# Substitutions in a minibinder against the molybdopterin synthase sulfur carrier subunit

Target, the molybdopterin synthase sulfur carrier subunit: MKVLYFAWLRQKIGMSEESIDLPAHVSDVAGLLDWLSDRGPEFADALTHRQVIRVAVNQEHVTFDAPIKAGDEIALFPPVTGG

Starting binder: SPEIRERLVKRLEALLERARREGDENAIKALEIILNDDELWDDFMERMVDKSGYSFETKNEIANALGFMAYMIKRKGYDTDSLEDLIFEYFAEQ

The two are predicted to dock like this:
């Protein structure tokens, strides 16, 4: 699975994209965000307000209950911080 | 939806003016590609409007829609880091 981090998510996490081995128990976007948040402090900090994170799966805008599978590409977009 | 495109183009033109004032060459290049690619706009409208029913009402929604256009050109091989930063900085100031 490939994960892309846009704008200040990229800056906080320190990478624009990575490949991960999707854990077998992670089946939707919400589960992926939980798993990413648990990886370390930079991920937890970047994803603090996850309910306003916007997500694309294979270049399609989706909700947090969208199913995901190995081989998918996930893009994460932050909220506007000054708003 | 030509109304949605017109609204987003006005925002992209404002971003382009800012990129030019700041001398941000990578953001200028990315913005000019977006503004001039009709096939990109057709694909964007299909994905965001027809398939997902995306709302363009709030500044967060508009900024994320423009961020998605940056993503689309990133997958065509363009460097979008400067444009991404510019979009979110611009809307944070609004």
């Amino acid at each position: 699975m490939k994960v892309l981090y846009f704008a200040w998510l990229r800056q906080k996490i320190g990478m624009s994209e990575e490949s991960i081995d999707l854990p077998a128990h992670v089946s939707d976007v919400a589960g992926l965000l939980d798993w990413l948040s648990d990886r370390g402090p930079e991920f937890a900090d970047a994803l603090t307000h996850r309910q306003v994170i916007r997500v694309a799966v294979n270049q399609e805008h989706v909700t947090f209950d969208a199913p995901i599978k190995a081989g998918d590409e996930i893009a994460l977009f932050p909220p506007v911080t000054g708003g | 939806s030509p109304e949605i495109r017109e609204r987003l183009v006005k925002r992209l033109e404002a971003l382009l003016e800012r990129a030019r004032r700041e001398g941000d060459e990578n953001a200028i290049k990315a913005l000019e590609i977006i503004l001039n690619d009709d096939e990109l706009w057709d694909d964007f409208m299909e994905r965001m409007v027809d398939k997902s029913g995306y709302s363009f009402e709030t500044k967060n929604e508009i900024a994320n829609a423009l961020g998605f256009m940056a993503y689309m050109i990133k997958r065509k091989g363009y460097d979008t880091d400067s444009l991404e930063d510019l979009i979110f900085e611009y809307f944070a100031e609004q």

All structures and binding effects here are computed, and confirming them would take experiments.

## 1. K74R

Binder K74, in helix 4, packs against target strand residues L4 and F6. With K74R, predicted binding is greatly weakened relative to the baseline, the best design so far. Arginine keeps the packing, hydrogen-bonds to target S16 and pairs with target E17, but binder R75 loses its own E17 salt bridge. The neighboring arginines may be competing for one partner.

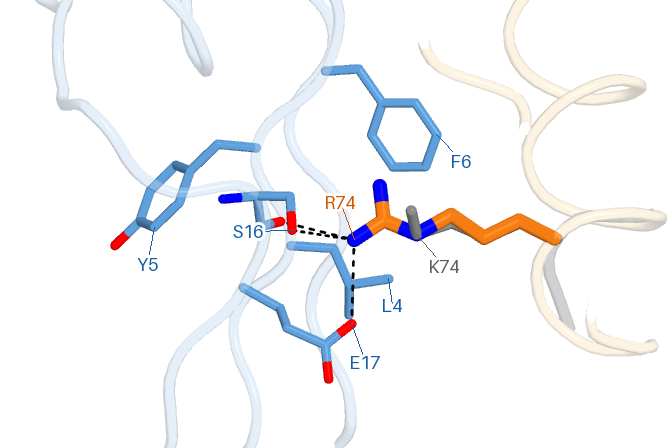
K74R beside target L4, F6, S16 and E17, with the old side chain gray, the new one orange and the target's residues blue. Here and below, any dashes link polar atoms that lie close in one sampled model; the description keeps to bonds found in a majority of the models.

## 2. F88H

In helix 5, binder F88 rests on target loop residues A7, P78, P79 and V80. Versus the baseline, the F88H mutant is probably the stronger binder, and it is carried forward. Histidine keeps all these contacts except P79. Elsewhere, binder K51 gains a salt bridge to target E60, and binder R47 a backbone hydrogen bond to target H61. The smaller ring may let the whole binder settle more favorably.

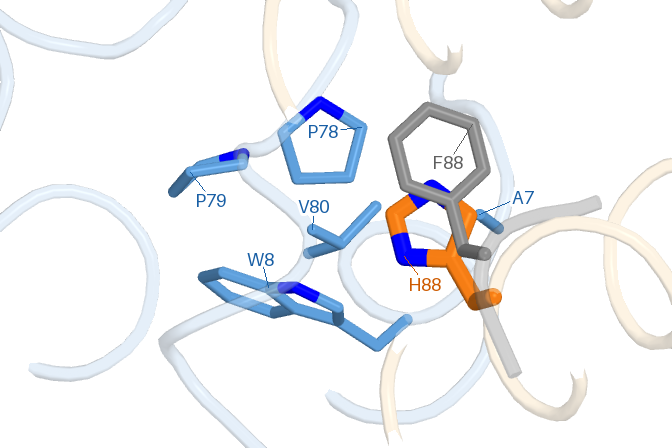
F88H with target A7, W8, P78, P79 and V80.

## 3. S52H

Binder S52, in helix 3, lies against target H61. The binder with S52H is predicted to underperform the baseline by a wide margin. Histidine only grazes target E60 and H61, while binder R47 and K51 lose contacts with H61 and binder Y54 loses its hydrogen bond to target R54. The ring is probably too bulky for this close approach.

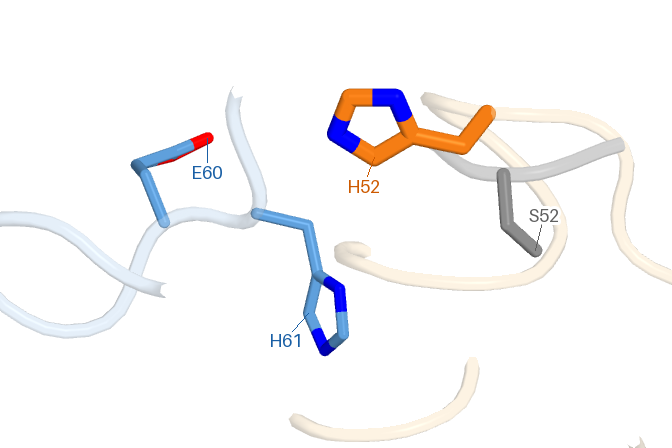
S52H near target E60 and H61, with the old binder overlaid on the new pose.

## 4. R47G

Binder R47, also in helix 3, packs on target Q59 and shares a backbone hydrogen bond with target H61. The predicted affinity of the R47G mutant comes out behind the baseline. Glycine makes no lasting contact, and binder K51 loses its hold on target E60 and H61. Removing the side chain and adding flexibility likely loosens this edge.

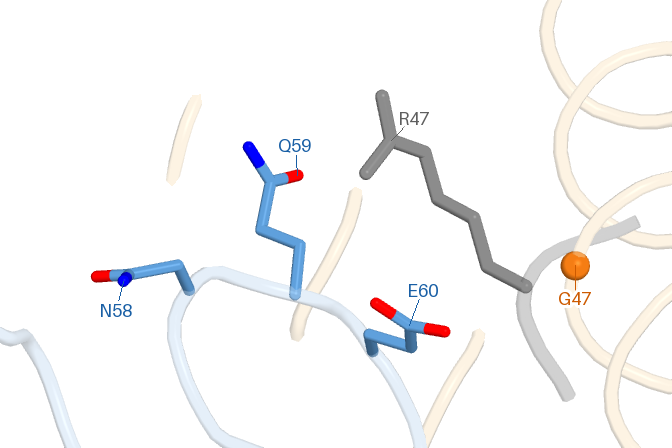
R47G with target N58, Q59 and E60.

## 5. D81W

Binder D81, in helix 5, meets target R10 through packing, a salt bridge and a backbone hydrogen bond. The D81W mutant is probably a far worse binder than the baseline. Tryptophan retains only the packing, and binder F68 and Y71 lose contacts farther away. These distant losses suggest that the large ring shifts the binder.

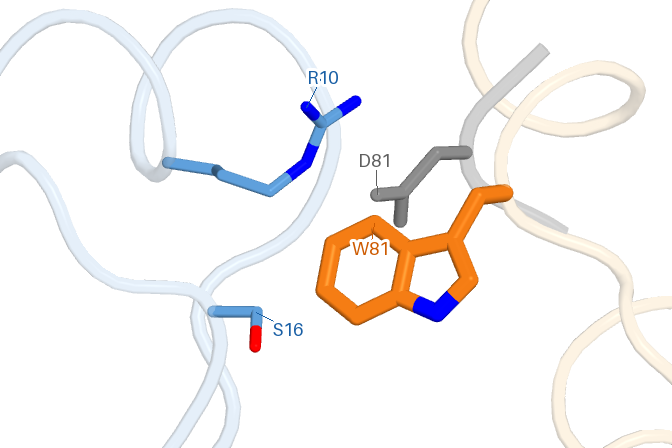
D81W with target R10 and S16.

## 6. G67N

Binder G67, in helix 4, lightly brushes target F6 and F77. Upon G67N, the complex is predicted to form far less readily. Asparagine packs on F77, while binder H88 loses target A7 and P78, and binder Y71 loses target A56. A polar amide probably gives up water in this nonpolar spot without gaining hydrogen bonds in return.

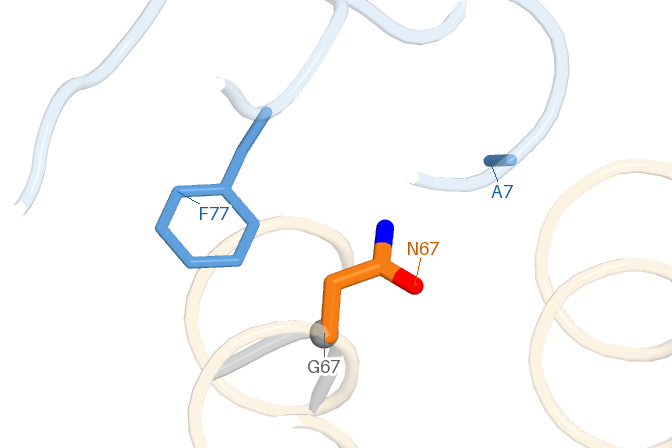
G67N with target A7 and F77.

## 7. R75Q

Binder R75, in helix 4, packs on target Q59 and E73 and forms a salt bridge with E73, close to the like charge of target K2. With R75Q, predicted binding is weakened relative to the baseline. Glutamine still touches Q59 and hydrogen-bonds to E73. The lost salt bridge apparently outweighs any relief from repulsion by K2.

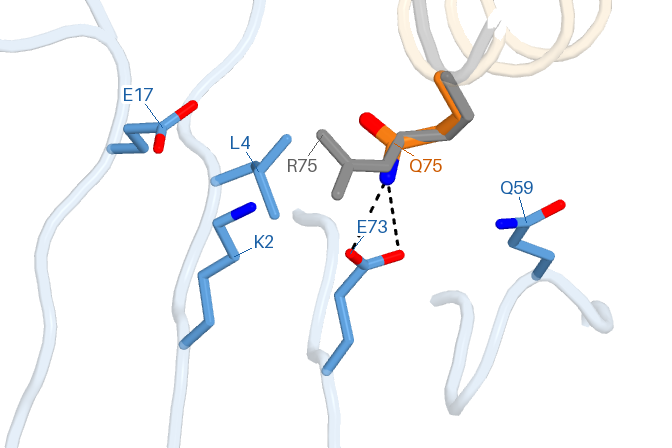
R75Q among target K2, L4, E17, Q59 and E73.

## 8. Y71S

Binder Y71, in helix 4, covers target L4, F6, A56, Q59, E73, A75 and F77 and hydrogen-bonds to E73. Versus the baseline, the Y71S mutant is probably a much weaker binder. The model cannot place it reliably on the target, so its contacts are unknown. Serine is presumably too small to cover this largely hydrophobic strand surface.

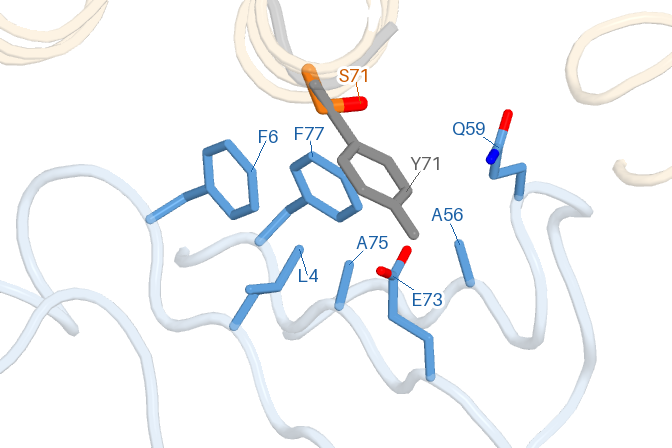
Y71S with target L4, F6, A56, Q59, E73, A75 and F77.

## 9. N64Y

Binder N64, in helix 4, packs only on target R54. The binder with N64Y is predicted to outbind the baseline and takes its place, retaining F88H. Tyrosine packs on target R54, H61 and F77 and hydrogen-bonds to H61 and the backbone of target V55. Its ring likely fills unused space while its hydroxyl reaches polar partners, outweighing some packing lost elsewhere.

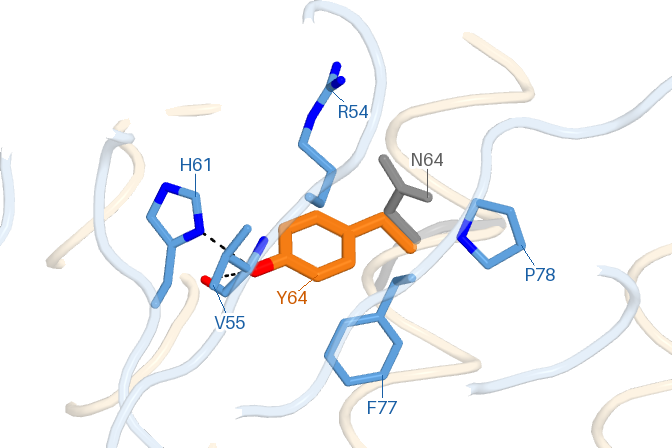
N64Y with target R54, V55, H61, F77 and P78.

## 10. Y54E

Binder Y54, in a loop, hydrogen-bonds to target R54. The predicted affinity of the Y54E mutant comes out about even with the baseline, which keeps Y54. Glutamate forms a salt bridge with R54, but binder Y64 loses its hydrogen bond to target V55. The gain and loss may cancel.

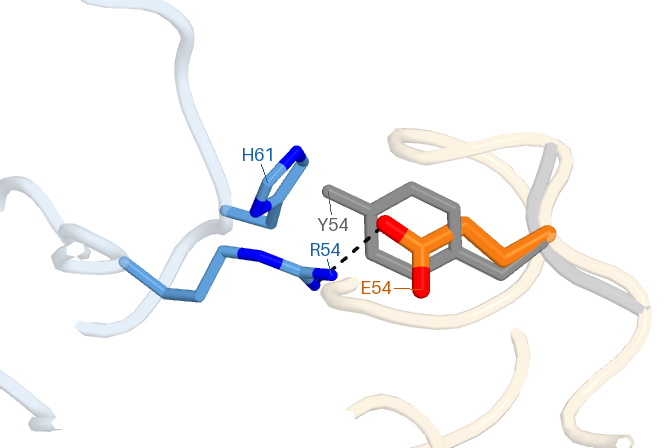
Y54E with target R54 and H61.

## 11. G67Y

Binder G67 offers no side chain to nearby target F6 and F77. G67Y is probably a neutral change for binding, and glycine stays. Tyrosine packs on target A7, F77, P78 and V80, while binder H88 loses A7 and P78, so one ring seems largely to replace another. Since tyrosine fits, the predicted penalty for asparagine likely reflects polarity more than size.

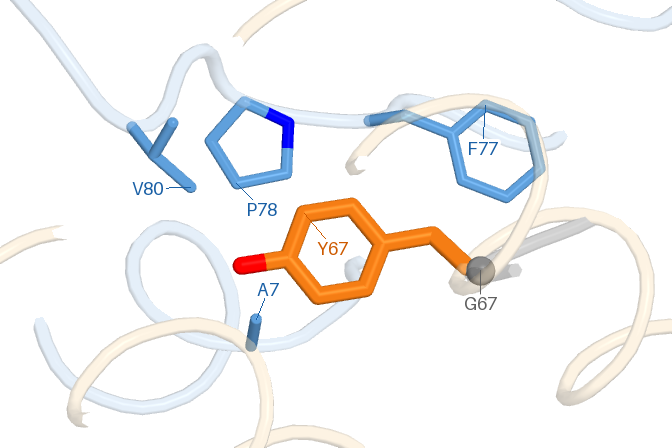
G67Y with target A7, F77, P78 and V80.

## 12. Y71R

In the current baseline, binder Y71 still covers target L4, F6, Q59, E73, A75 and F77 and hydrogen-bonds to E73. Upon Y71R, the complex is predicted to form much less readily. As with serine, no reliable binding arrangement emerges. Arginine has length, but this surface appears to need a broad, uncharged ring.

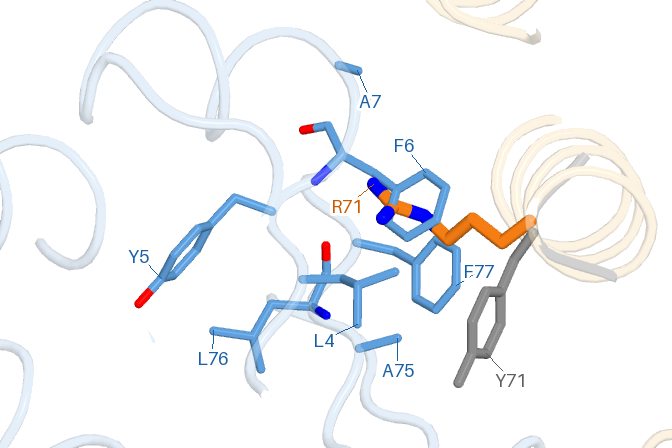
Y71R overlaid on the earlier design's pose, with target L4, F6, A75 and F77.

## 13. Y64V

Binder Y64 packs on target R54, H61 and F77 and hydrogen-bonds to target V55 and H61. With Y64V, predicted binding is sharply weakened relative to the baseline. Valine reaches only R54, as asparagine did, and binder F68 loses target A56. The position seems to reward reach and hydrogen bonding beyond simple hydrophobicity.

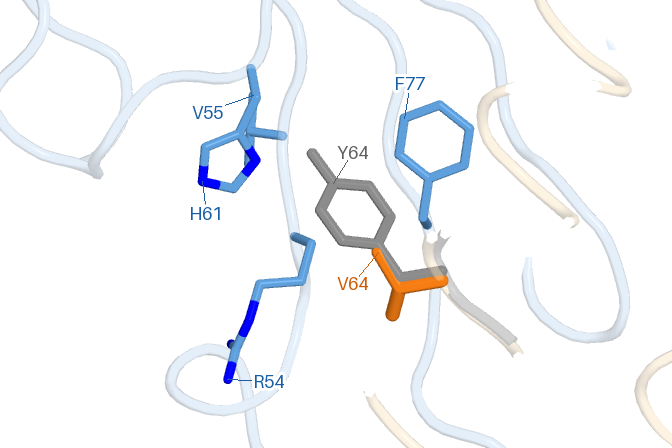
Y64V with target R54, V55, H61 and F77.

## 14. D85N

Binder D85, in helix 5, forms a salt bridge with target R10 and a hydrogen bond with target Q11. Versus the baseline, the D85N mutant is probably the weaker binder. Asparagine makes only a hydrogen bond to R10, and some distant contacts also lapse. Because the two side chains are similar in shape, the missing charge is the likely cause.

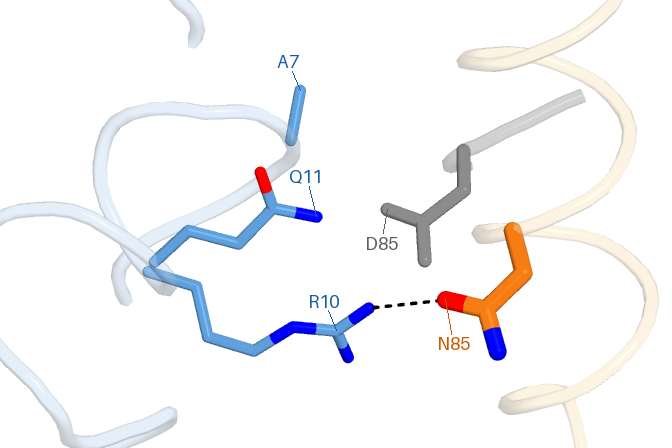
D85N with target A7, R10 and Q11.

## 15. D81T

Binder D81 shares target R10 with binder E84 and D85, each forming a salt bridge. The binder with D81T is predicted to roughly match the baseline, which keeps D81. Threonine hardly contacts R10, so the neighboring acids apparently suffice. This also points to bulk, more than lost charge, as the trouble with tryptophan.

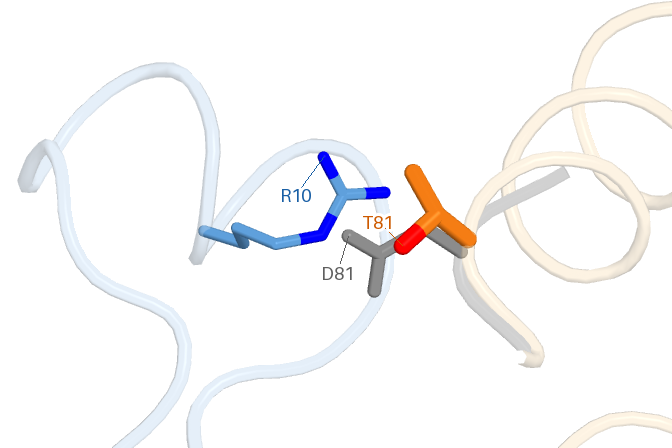
D81T with target R10.

## 16. F68M

Binder F68, in helix 4, packs on target A56, E60, H61 and F77. The predicted affinity of the F68M mutant comes out about level with the baseline, which keeps F68. Methionine exchanges H61 for target Q59, and binder M48 picks up H61. A flexible nonpolar chain seems to serve as well as a ring here.

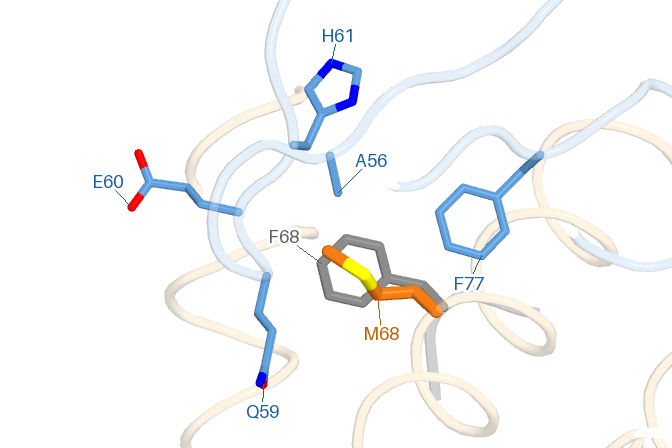
F68M with target A56, Q59, E60, H61 and F77.

## The resulting design

The best design carries F88H and N64Y. Its interface is modelled with confidence, and it is predicted to bind far better than the starting binder.

Final binder: SPEIRERLVKRLEALLERARREGDENAIKALEIILNDDELWDDFMERMVDKSGYSFETKNEIAYALGFMAYMIKRKGYDTDSLEDLIHEYFAEQ

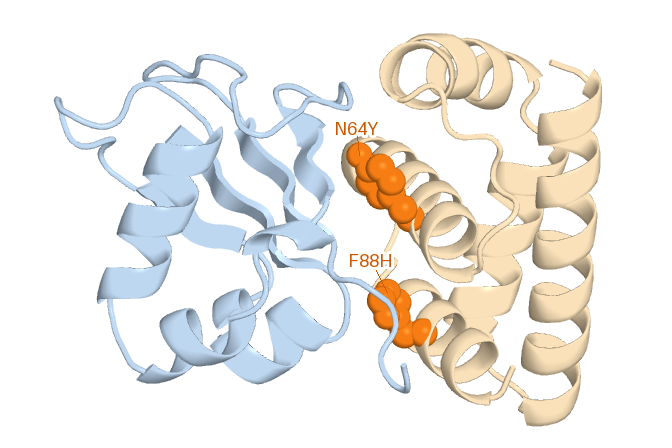
The whole final complex, with the target pale blue, the binder pale orange and the side chains that differ from the start as orange spheres.

## What the target wants from a binder

The predictions favor aromatic side chains on helix 4 against the target's strands. Binder Y71 covers target L4, F6 and F77, while binder Y64 adds packing and hydrogen bonds around target R54, V55 and H61. Between them, position 68 accepts phenylalanine or methionine. On helix 5, histidine is preferred to phenylalanine at 88, beside target P78 and V80.

Around this core, the predictions favor selected charges: binder R75 facing target E73, and binder D85 facing target R10. Binder R47 and a small residue at 52 appear to keep helix 3 against the target's Q59 to H61 loop. Charge matters less at binder positions 54 and 81.

The changes to avoid, by these predictions, are loss of the ring at binder position 64 or 71, bulk at 52 or 81, glycine at 47, a polar amide at 67, arginine at 74, and neutralizing 75 or 85. A new contact is best judged together with those it displaces.